# Fitting a minibinder to dynein light chain roadblock

Dynein light chain roadblock poses a mixed chemical problem. Its binding site combines greasy side chains, a strand edge with backbone hydrogen bonds to satisfy, and a scattering of acidic and basic groups. A binder has to cover the first without stranding the others away from water.

The target sequence: MADVEETLKRIQGQKGVQGIIIVNSEGIPIKSTMDNQTTVQYASLMHQLVMKARGSVRDIDCQNDLTFLRIRSKKNEIMIAPDKDYFLIVIQQPTE

The starting binder, 81 residues long: MSAAERLERILRIIERAMEGRARRVPLREGYAVAIEVFYSRFDENGEPEEEEPLFNVYEKDESAIPRLAERVERAARELLQ

This is the structural model for those sequences.
Amino acid sequence: MADVEETLKRIQGQKGVQGIIIVNSEGIPIKSTMDNQTTVQYASLMHQLVMKARGSVRDIDCQNDLTFLRIRSKKNEIMIAPDKDYFLIVIQQPTE
Amino acid sequence: MSAAERLERILRIIERAMEGRARRVPLREGYAVAIEVFYSRFDENGEPEEEEPLFNVYEKDESAIPRLAERVERAARELLQ
């Protein structure tokens, strides 16, 4: 409840954070700090990636589940944490 | 666990990952993209026991990002062999 909002503020305040996107399990963005075009693009691509990654992890051992994805590039780092109802996507400028 | 509590949990996973950036796998020389895939074994209460990177995927440039789902699936299949 209030803890969610406080944690979002902490993440948004971290150095280099460019945006936070919350996407439901169907791939529809429900909250975003970024523009609509960027939000839809990330939500669509990351939803596909998450679904495949979850399936792969469970195929290796059915007691395992995906908890986190990190995509690093020269432009940014994209961090994704899936849940039953949501995917969290955080985009951060690289600091190295 | 309620939907709000689950959202808080995944927010904390991201927060911890941001704090642990020194442990990140370096971007491989000659490649523009690295993907780290982490998983947890979950106990009977639905609580995660430990996070481990399962495998990494590397791509030459960012134009491969739309196809990363297929690339991850292939990498996982290779681990099962």

Nothing here is measured: structures and outcomes alike are computed predictions. The binder meets the target with two helices, two strands and nearby loops. Each round edits the best binder so far, called the reference.

## Round 1: F42H

The binder's loop residue Phe42 makes a backbone hydrogen bond with target Gln63 and rests against Asp65. Does F42H affect binding?

It doesn't appear to in the model, so the reference stays. Histidine only grazes those residues, suggesting that these contacts contribute little.

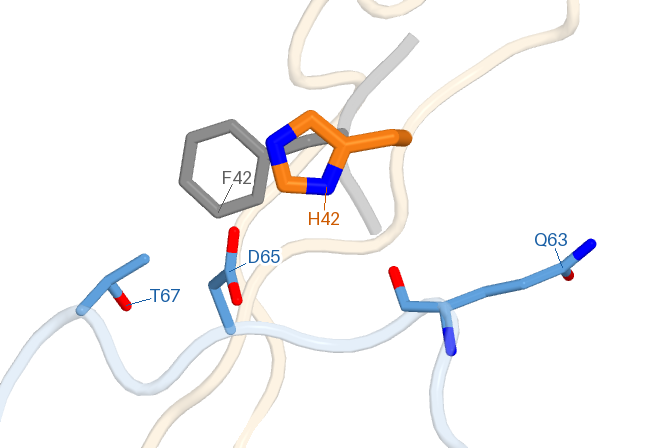
F42H beside target Gln63, Asp65 and Thr67, with the old side chain gray, the new one orange and target residues blue. Throughout, dashed lines are the polar contacts of just the one model drawn; only those that persist from model to model count as bonds in the text.

## Round 2: A32Y

Ala32, on the binder's first strand, skims target Arg72, Ser73 and Lys74. What happens to affinity with A32Y?

Predicted affinity holds steady, and the edit is set aside. Tyrosine hardly reaches the target, so its ring probably has little to grip.

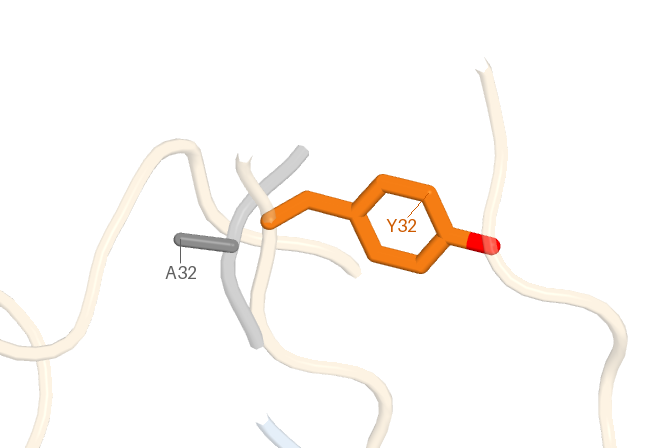
A32Y, with no target residue close enough to draw.

## Round 3: A34I

Further along, binder Ala34 pairs its backbone with target Arg72. Should A34I bind worse than the reference?

No, it should bind better, and it is kept. Isoleucine preserves the pairing and leans against that arginine, while binder Ala22 and Arg23 gain backbone hydrogen bonds to target Arg70. Both the added packing and isoleucine's preference for strands may help.

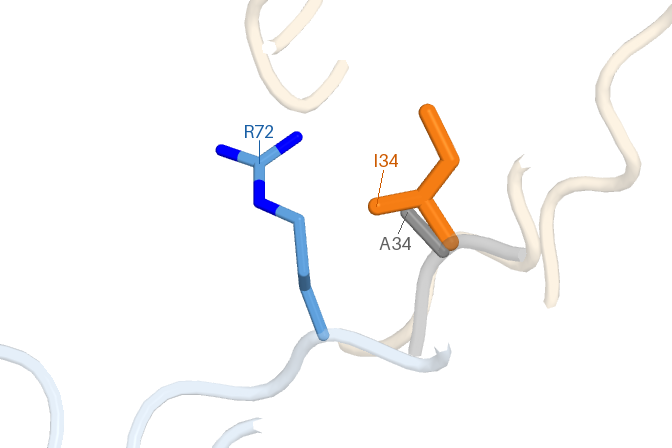
A34I beside target Arg72.

## Round 4: F55I

Phe55, on the binder's second strand, touches target Ile60. True or false: F55I would boost affinity.

False; predicted affinity goes down, and phenylalanine stays. Isoleucine touches the same residue, so the local contacts don't explain the loss.

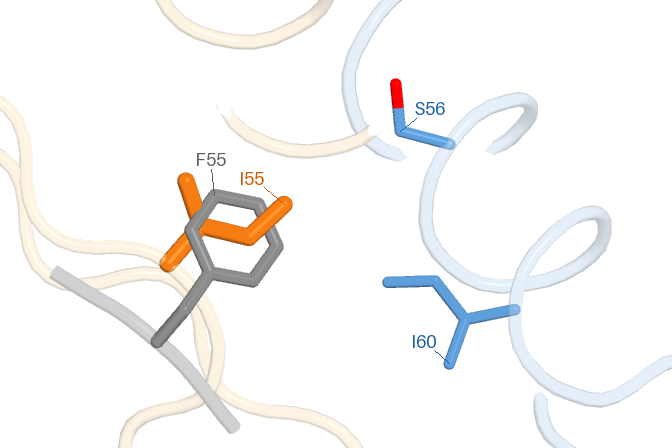
F55I beside target Ser56 and Ile60.

## Round 5: A22L

The binder's loop residue Ala22 sits against target Phe68, and its backbone hydrogen-bonds to Arg70. Is A22L a good or bad idea for binding?

A good one: computed affinity rises, and the edit is kept. Leucine has the same partners, but its larger side chain plausibly covers more of the aromatic ring.

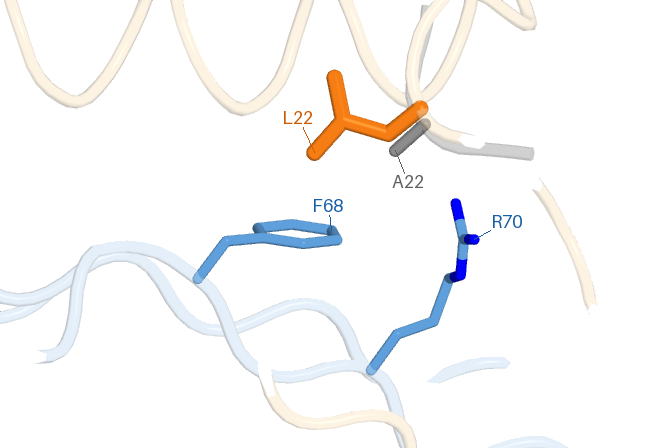
A22L beside target Phe68 and Arg70.

## Round 6: A69P

Ala69, in the binder's second helix, contacts target Gln48 and Lys52. Does A69P weaken binding?

No, it strengthens predicted binding and joins the reference. Proline keeps both contacts and adds target Leu45 and Leu49. It often disrupts helices, but here its compact ring seems to fit a hydrophobic patch.

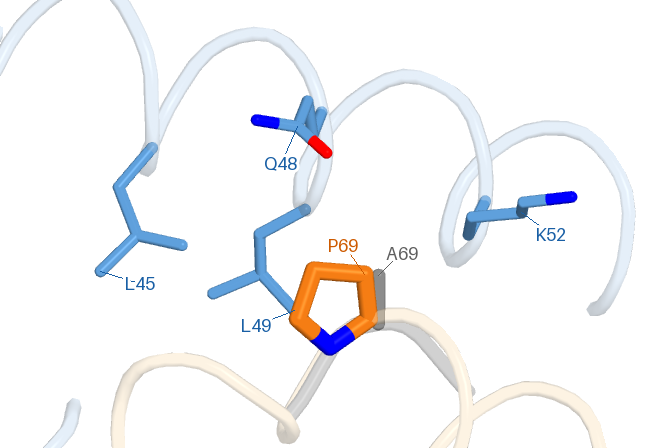
A69P beside target Leu45, Gln48, Leu49 and Lys52.

## Round 7: Y39I

Tyr39, on the binder's first strand, lies against target Asn64. Does Y39I change binding?

The model suggests not, so tyrosine stays. Isoleucine also reaches target Val57 and Asp65, but binder Ser40 loses its hydrogen bonds to target Thr67. The gains and losses may cancel.

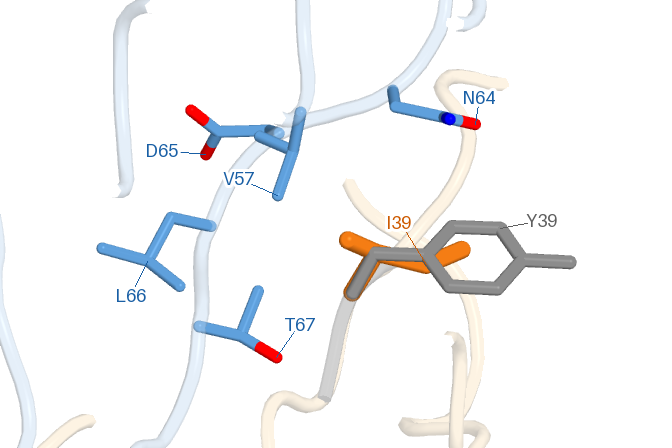
Y39I beside target Val57, Asn64, Asp65, Leu66 and Thr67.

## Round 8: P69L

Binder Pro69 nestles among target Leu45, Gln48, Leu49 and Lys52. What does P69L do to affinity?

Predicted affinity falls sharply, and proline stays. Leucine retains only target Gln48 and Leu49. Both side chains are nonpolar, so shape probably matters more here than greasiness alone.

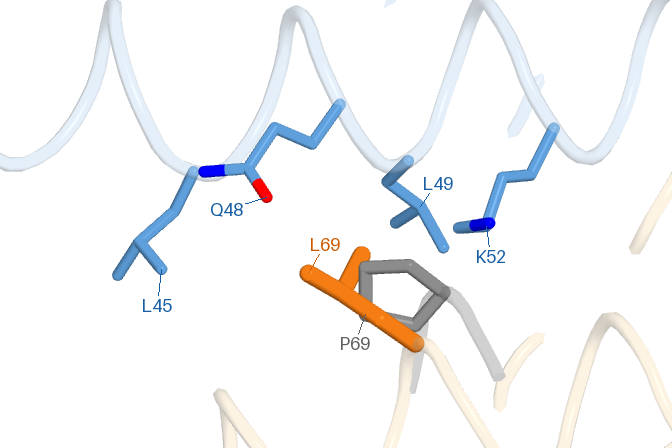
P69L beside target Leu45, Gln48, Leu49 and Lys52.

## Round 9: R6Y

Arg6, in the binder's first helix, forms salt bridges with target Asp83 and Asp85. Should we expect R6Y to bind worse?

Yes, it is predicted to bind worse than the reference and is dropped. Tyrosine touches target Asp83 and Lys84 but forms no salt bridges. This acidic loop appears to prefer a positive partner.

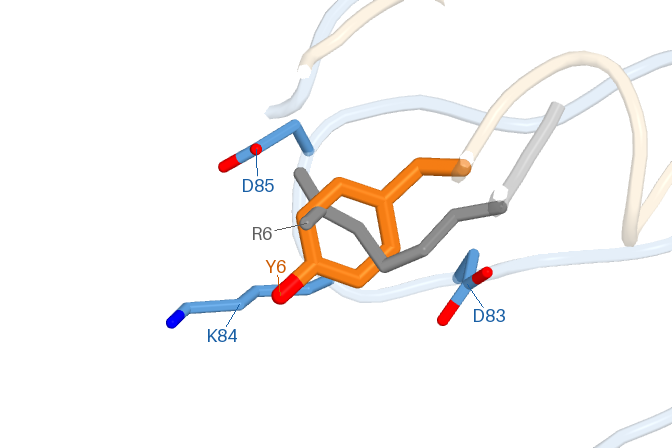
R6Y beside target Asp83, Lys84 and Asp85.

## Round 10: E8L and I35L

Glu8, in the binder's first helix, touches target Ala2. Ile35, on its first strand, meets target Leu49, Leu69 and Ile71. True or false: E8L with I35L would raise affinity.

True, modelled affinity goes up, and both edits carry forward. Binder Leu8 settles against target Asp3 and Val4, while binder Leu35 keeps the two leucines but loses target Ile71. Removing a negative charge near an aspartate could help, though neither edit can be credited alone.

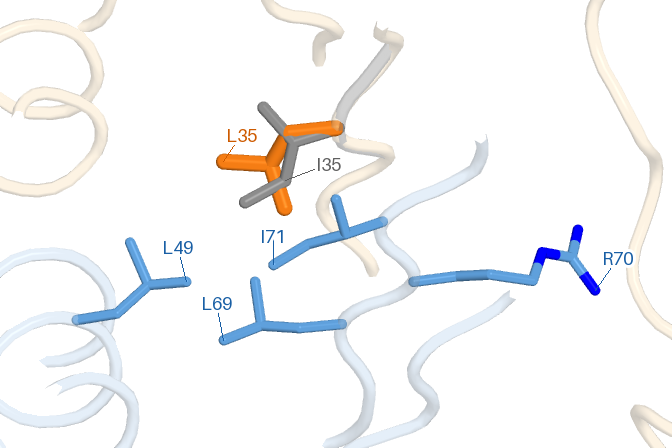
I35L beside target Leu49, Leu69, Arg70 and Ile71.

## Round 11: L22M and R24L

In the binder's loop, Leu22 contacts target Phe68 and Arg70. Binder Arg24 forms a salt bridge with target Glu77 but lies near the like charges of Arg70 and Arg72. Is L22M with R24L a good or bad idea?

A bad one: predicted binding drops, and neither is kept. Methionine still touches target Phe68 but loses the backbone bond to Arg70. The new leucine lies against both arginines, without the salt bridge. Those losses may outweigh any relief from repulsion, but the edits' effects can't be separated.

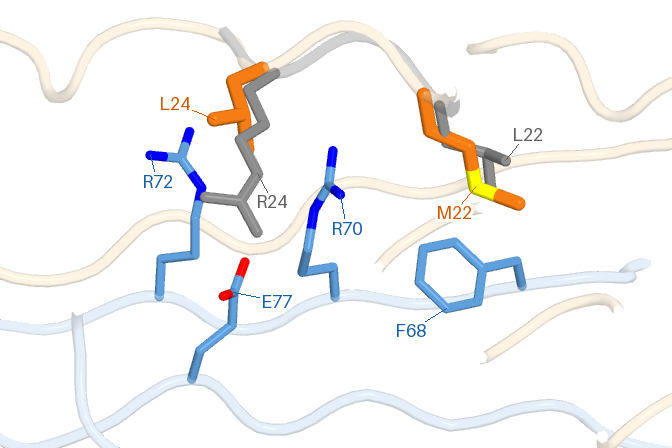
R24L and L22M beside target Phe68, Arg70, Arg72 and Glu77.

## Round 12: A17W

Ala17, in the binder's first helix, sits against target Phe68. Does A17W weaken binding?

Yes, by a large predicted margin, so alanine stays. Tryptophan touches the same ring, but binder Ile13 and Leu22 no longer do. Its bulk likely crowds them away.

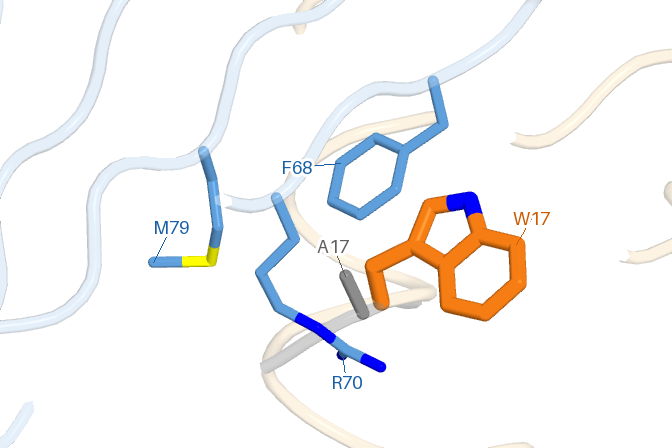
A17W beside target Phe68, Arg70 and Met79.

## Round 13: I34Q and F38M

On the binder's first strand, Ile34 pairs with and presses against target Arg72. Binder Phe38 pairs with target Thr67 and Phe68, also touching the latter's side. Does I34Q with F38M affect binding?

It seems to: modelled binding weakens, and both are dropped. Backbone pairing survives and methionine still meets target Phe68, but glutamine gives up the packing against Arg72. Binder Leu22 and Arg23 also lose their bonds to target Arg70. This resembles round 3 in reverse, though F38M may share the blame.

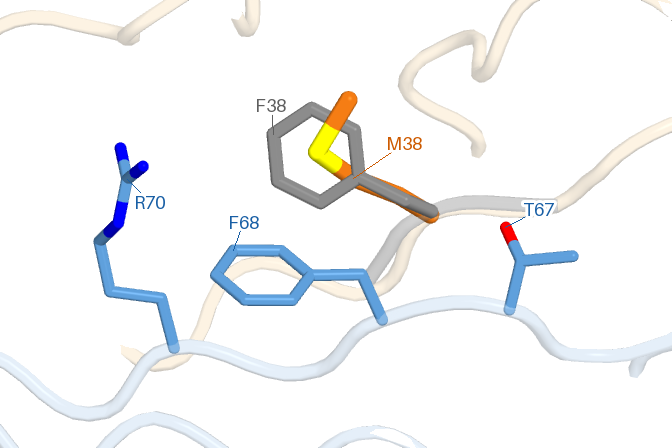
F38M beside target Thr67, Phe68 and Arg70.

## Round 14: M18L

Met18, in the binder's first helix, contacts target Ile11, Gln14 and Met79. How does affinity respond to M18L?

It holds steady in the prediction, and methionine stays. Leucine keeps those partners and adds target Val17, while binder Leu22 loses its bond to target Arg70. Either nonpolar side chain seems adequate.

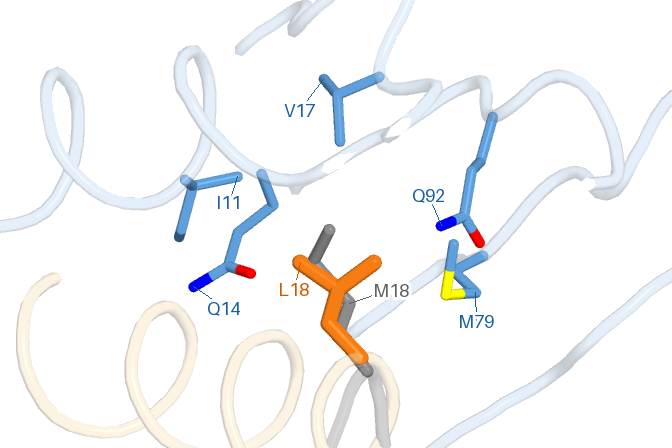
M18L beside target Ile11, Gln14, Val17, Met79 and Gln92.

## Round 15: L68N

Leu68, in the binder's second helix, rests on target Ile71. Should L68N bind worse than the reference?

Yes, far worse by prediction, so leucine stays. Asparagine finds no lasting contact with the target, and polar contacts from binder Ser40, Arg41 and Glu62 are lost. Removing a hydrophobic support may loosen the wider interface.

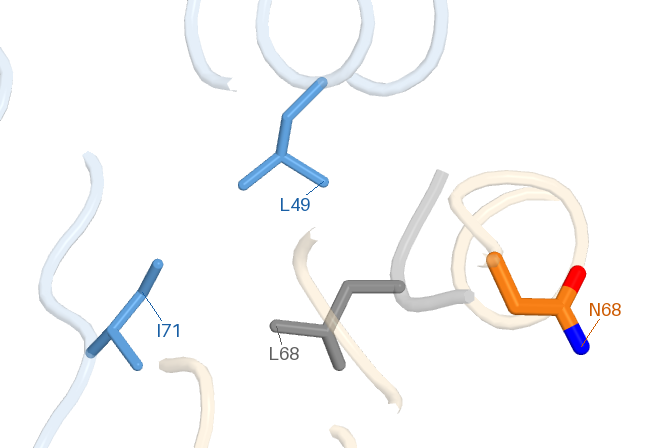
L68N beside target Leu49 and Ile71.

## Round 16: F42N

Binder Phe42 still contacts target Gln63 and Asp65. True or false: F42N would improve affinity.

False; computed affinity stays level, and the reference is unchanged. Asparagine has no persistent target partner, which suggests, as histidine did, that this position matters little.

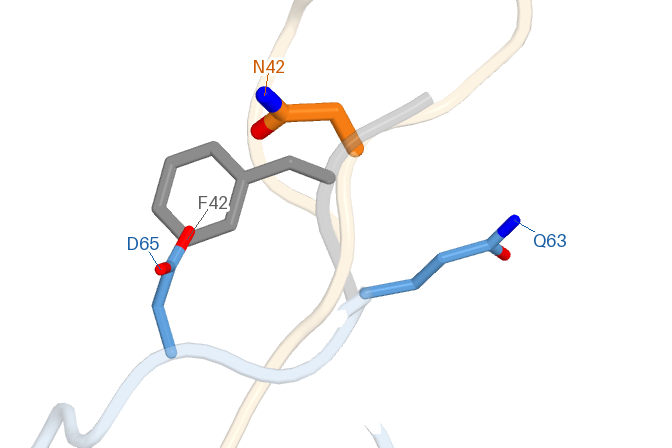
F42N beside target Gln63 and Asp65.

## Round 17: F55L

In the current reference, binder Phe55 only brushes target Ile60. Is F55L a good or bad idea?

Neither, really: predicted binding holds steady, and phenylalanine stays. Leucine makes no consistent target contact, hinting that isoleucine's earlier penalty arose from something other than its grip on the target.

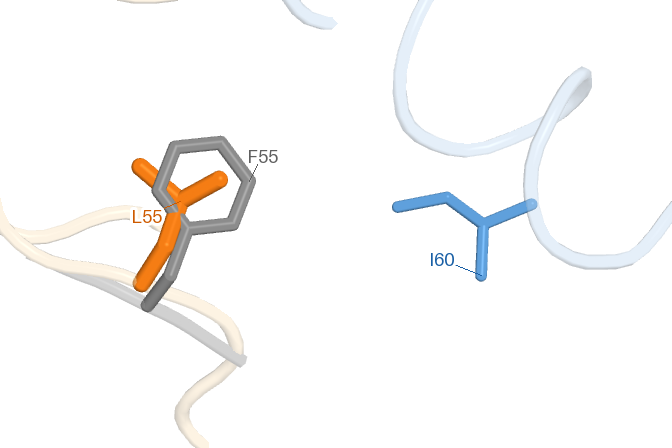
F55L beside target Ile60.

## What this target wants

The best design comes from round 10 and carries E8L, A22L, A34I, I35L and A69P. It is predicted to bind far better than the start, with a confidently modelled interface.

Its sequence: MSAAERLLRILRIIERAMEGRLRRVPLREGYAVILEVFYSRFDENGEPEEEEPLFNVYEKDESAIPRLPERVERAARELLQ

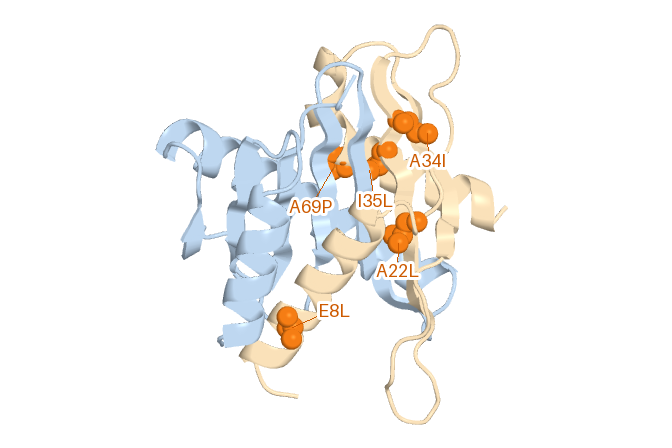
The final complex, with the target pale blue, the binder pale orange and side chains that differ from the start as orange spheres.

The predictions favor a binder whose first strand pairs with the target's strand edge through positions 34, 36, 38 and 40, while its first helix lays Ile10, Leu11 and Ile14 on the hydrophobic face. Within that frame, they favor isoleucine at 34 against target Arg72, and leucine at 22 with a small residue at 17 around target Phe68. The binder's second helix does best with hydrophobic Leu68 and compact Pro69, and its Arg6 suits the target's acidic loop. Leucines at binder positions 8 and 35 are supported only as a pair.

The predictions argue against bulk at binder position 17, a small polar residue at 68, leucine at 69, isoleucine at 55 and losing the charge at 6. They also disfavor L22M with R24L, and I34Q with F38M. Positions 18, 32, 39 and 42 tolerate the edits tried, with no predicted gain.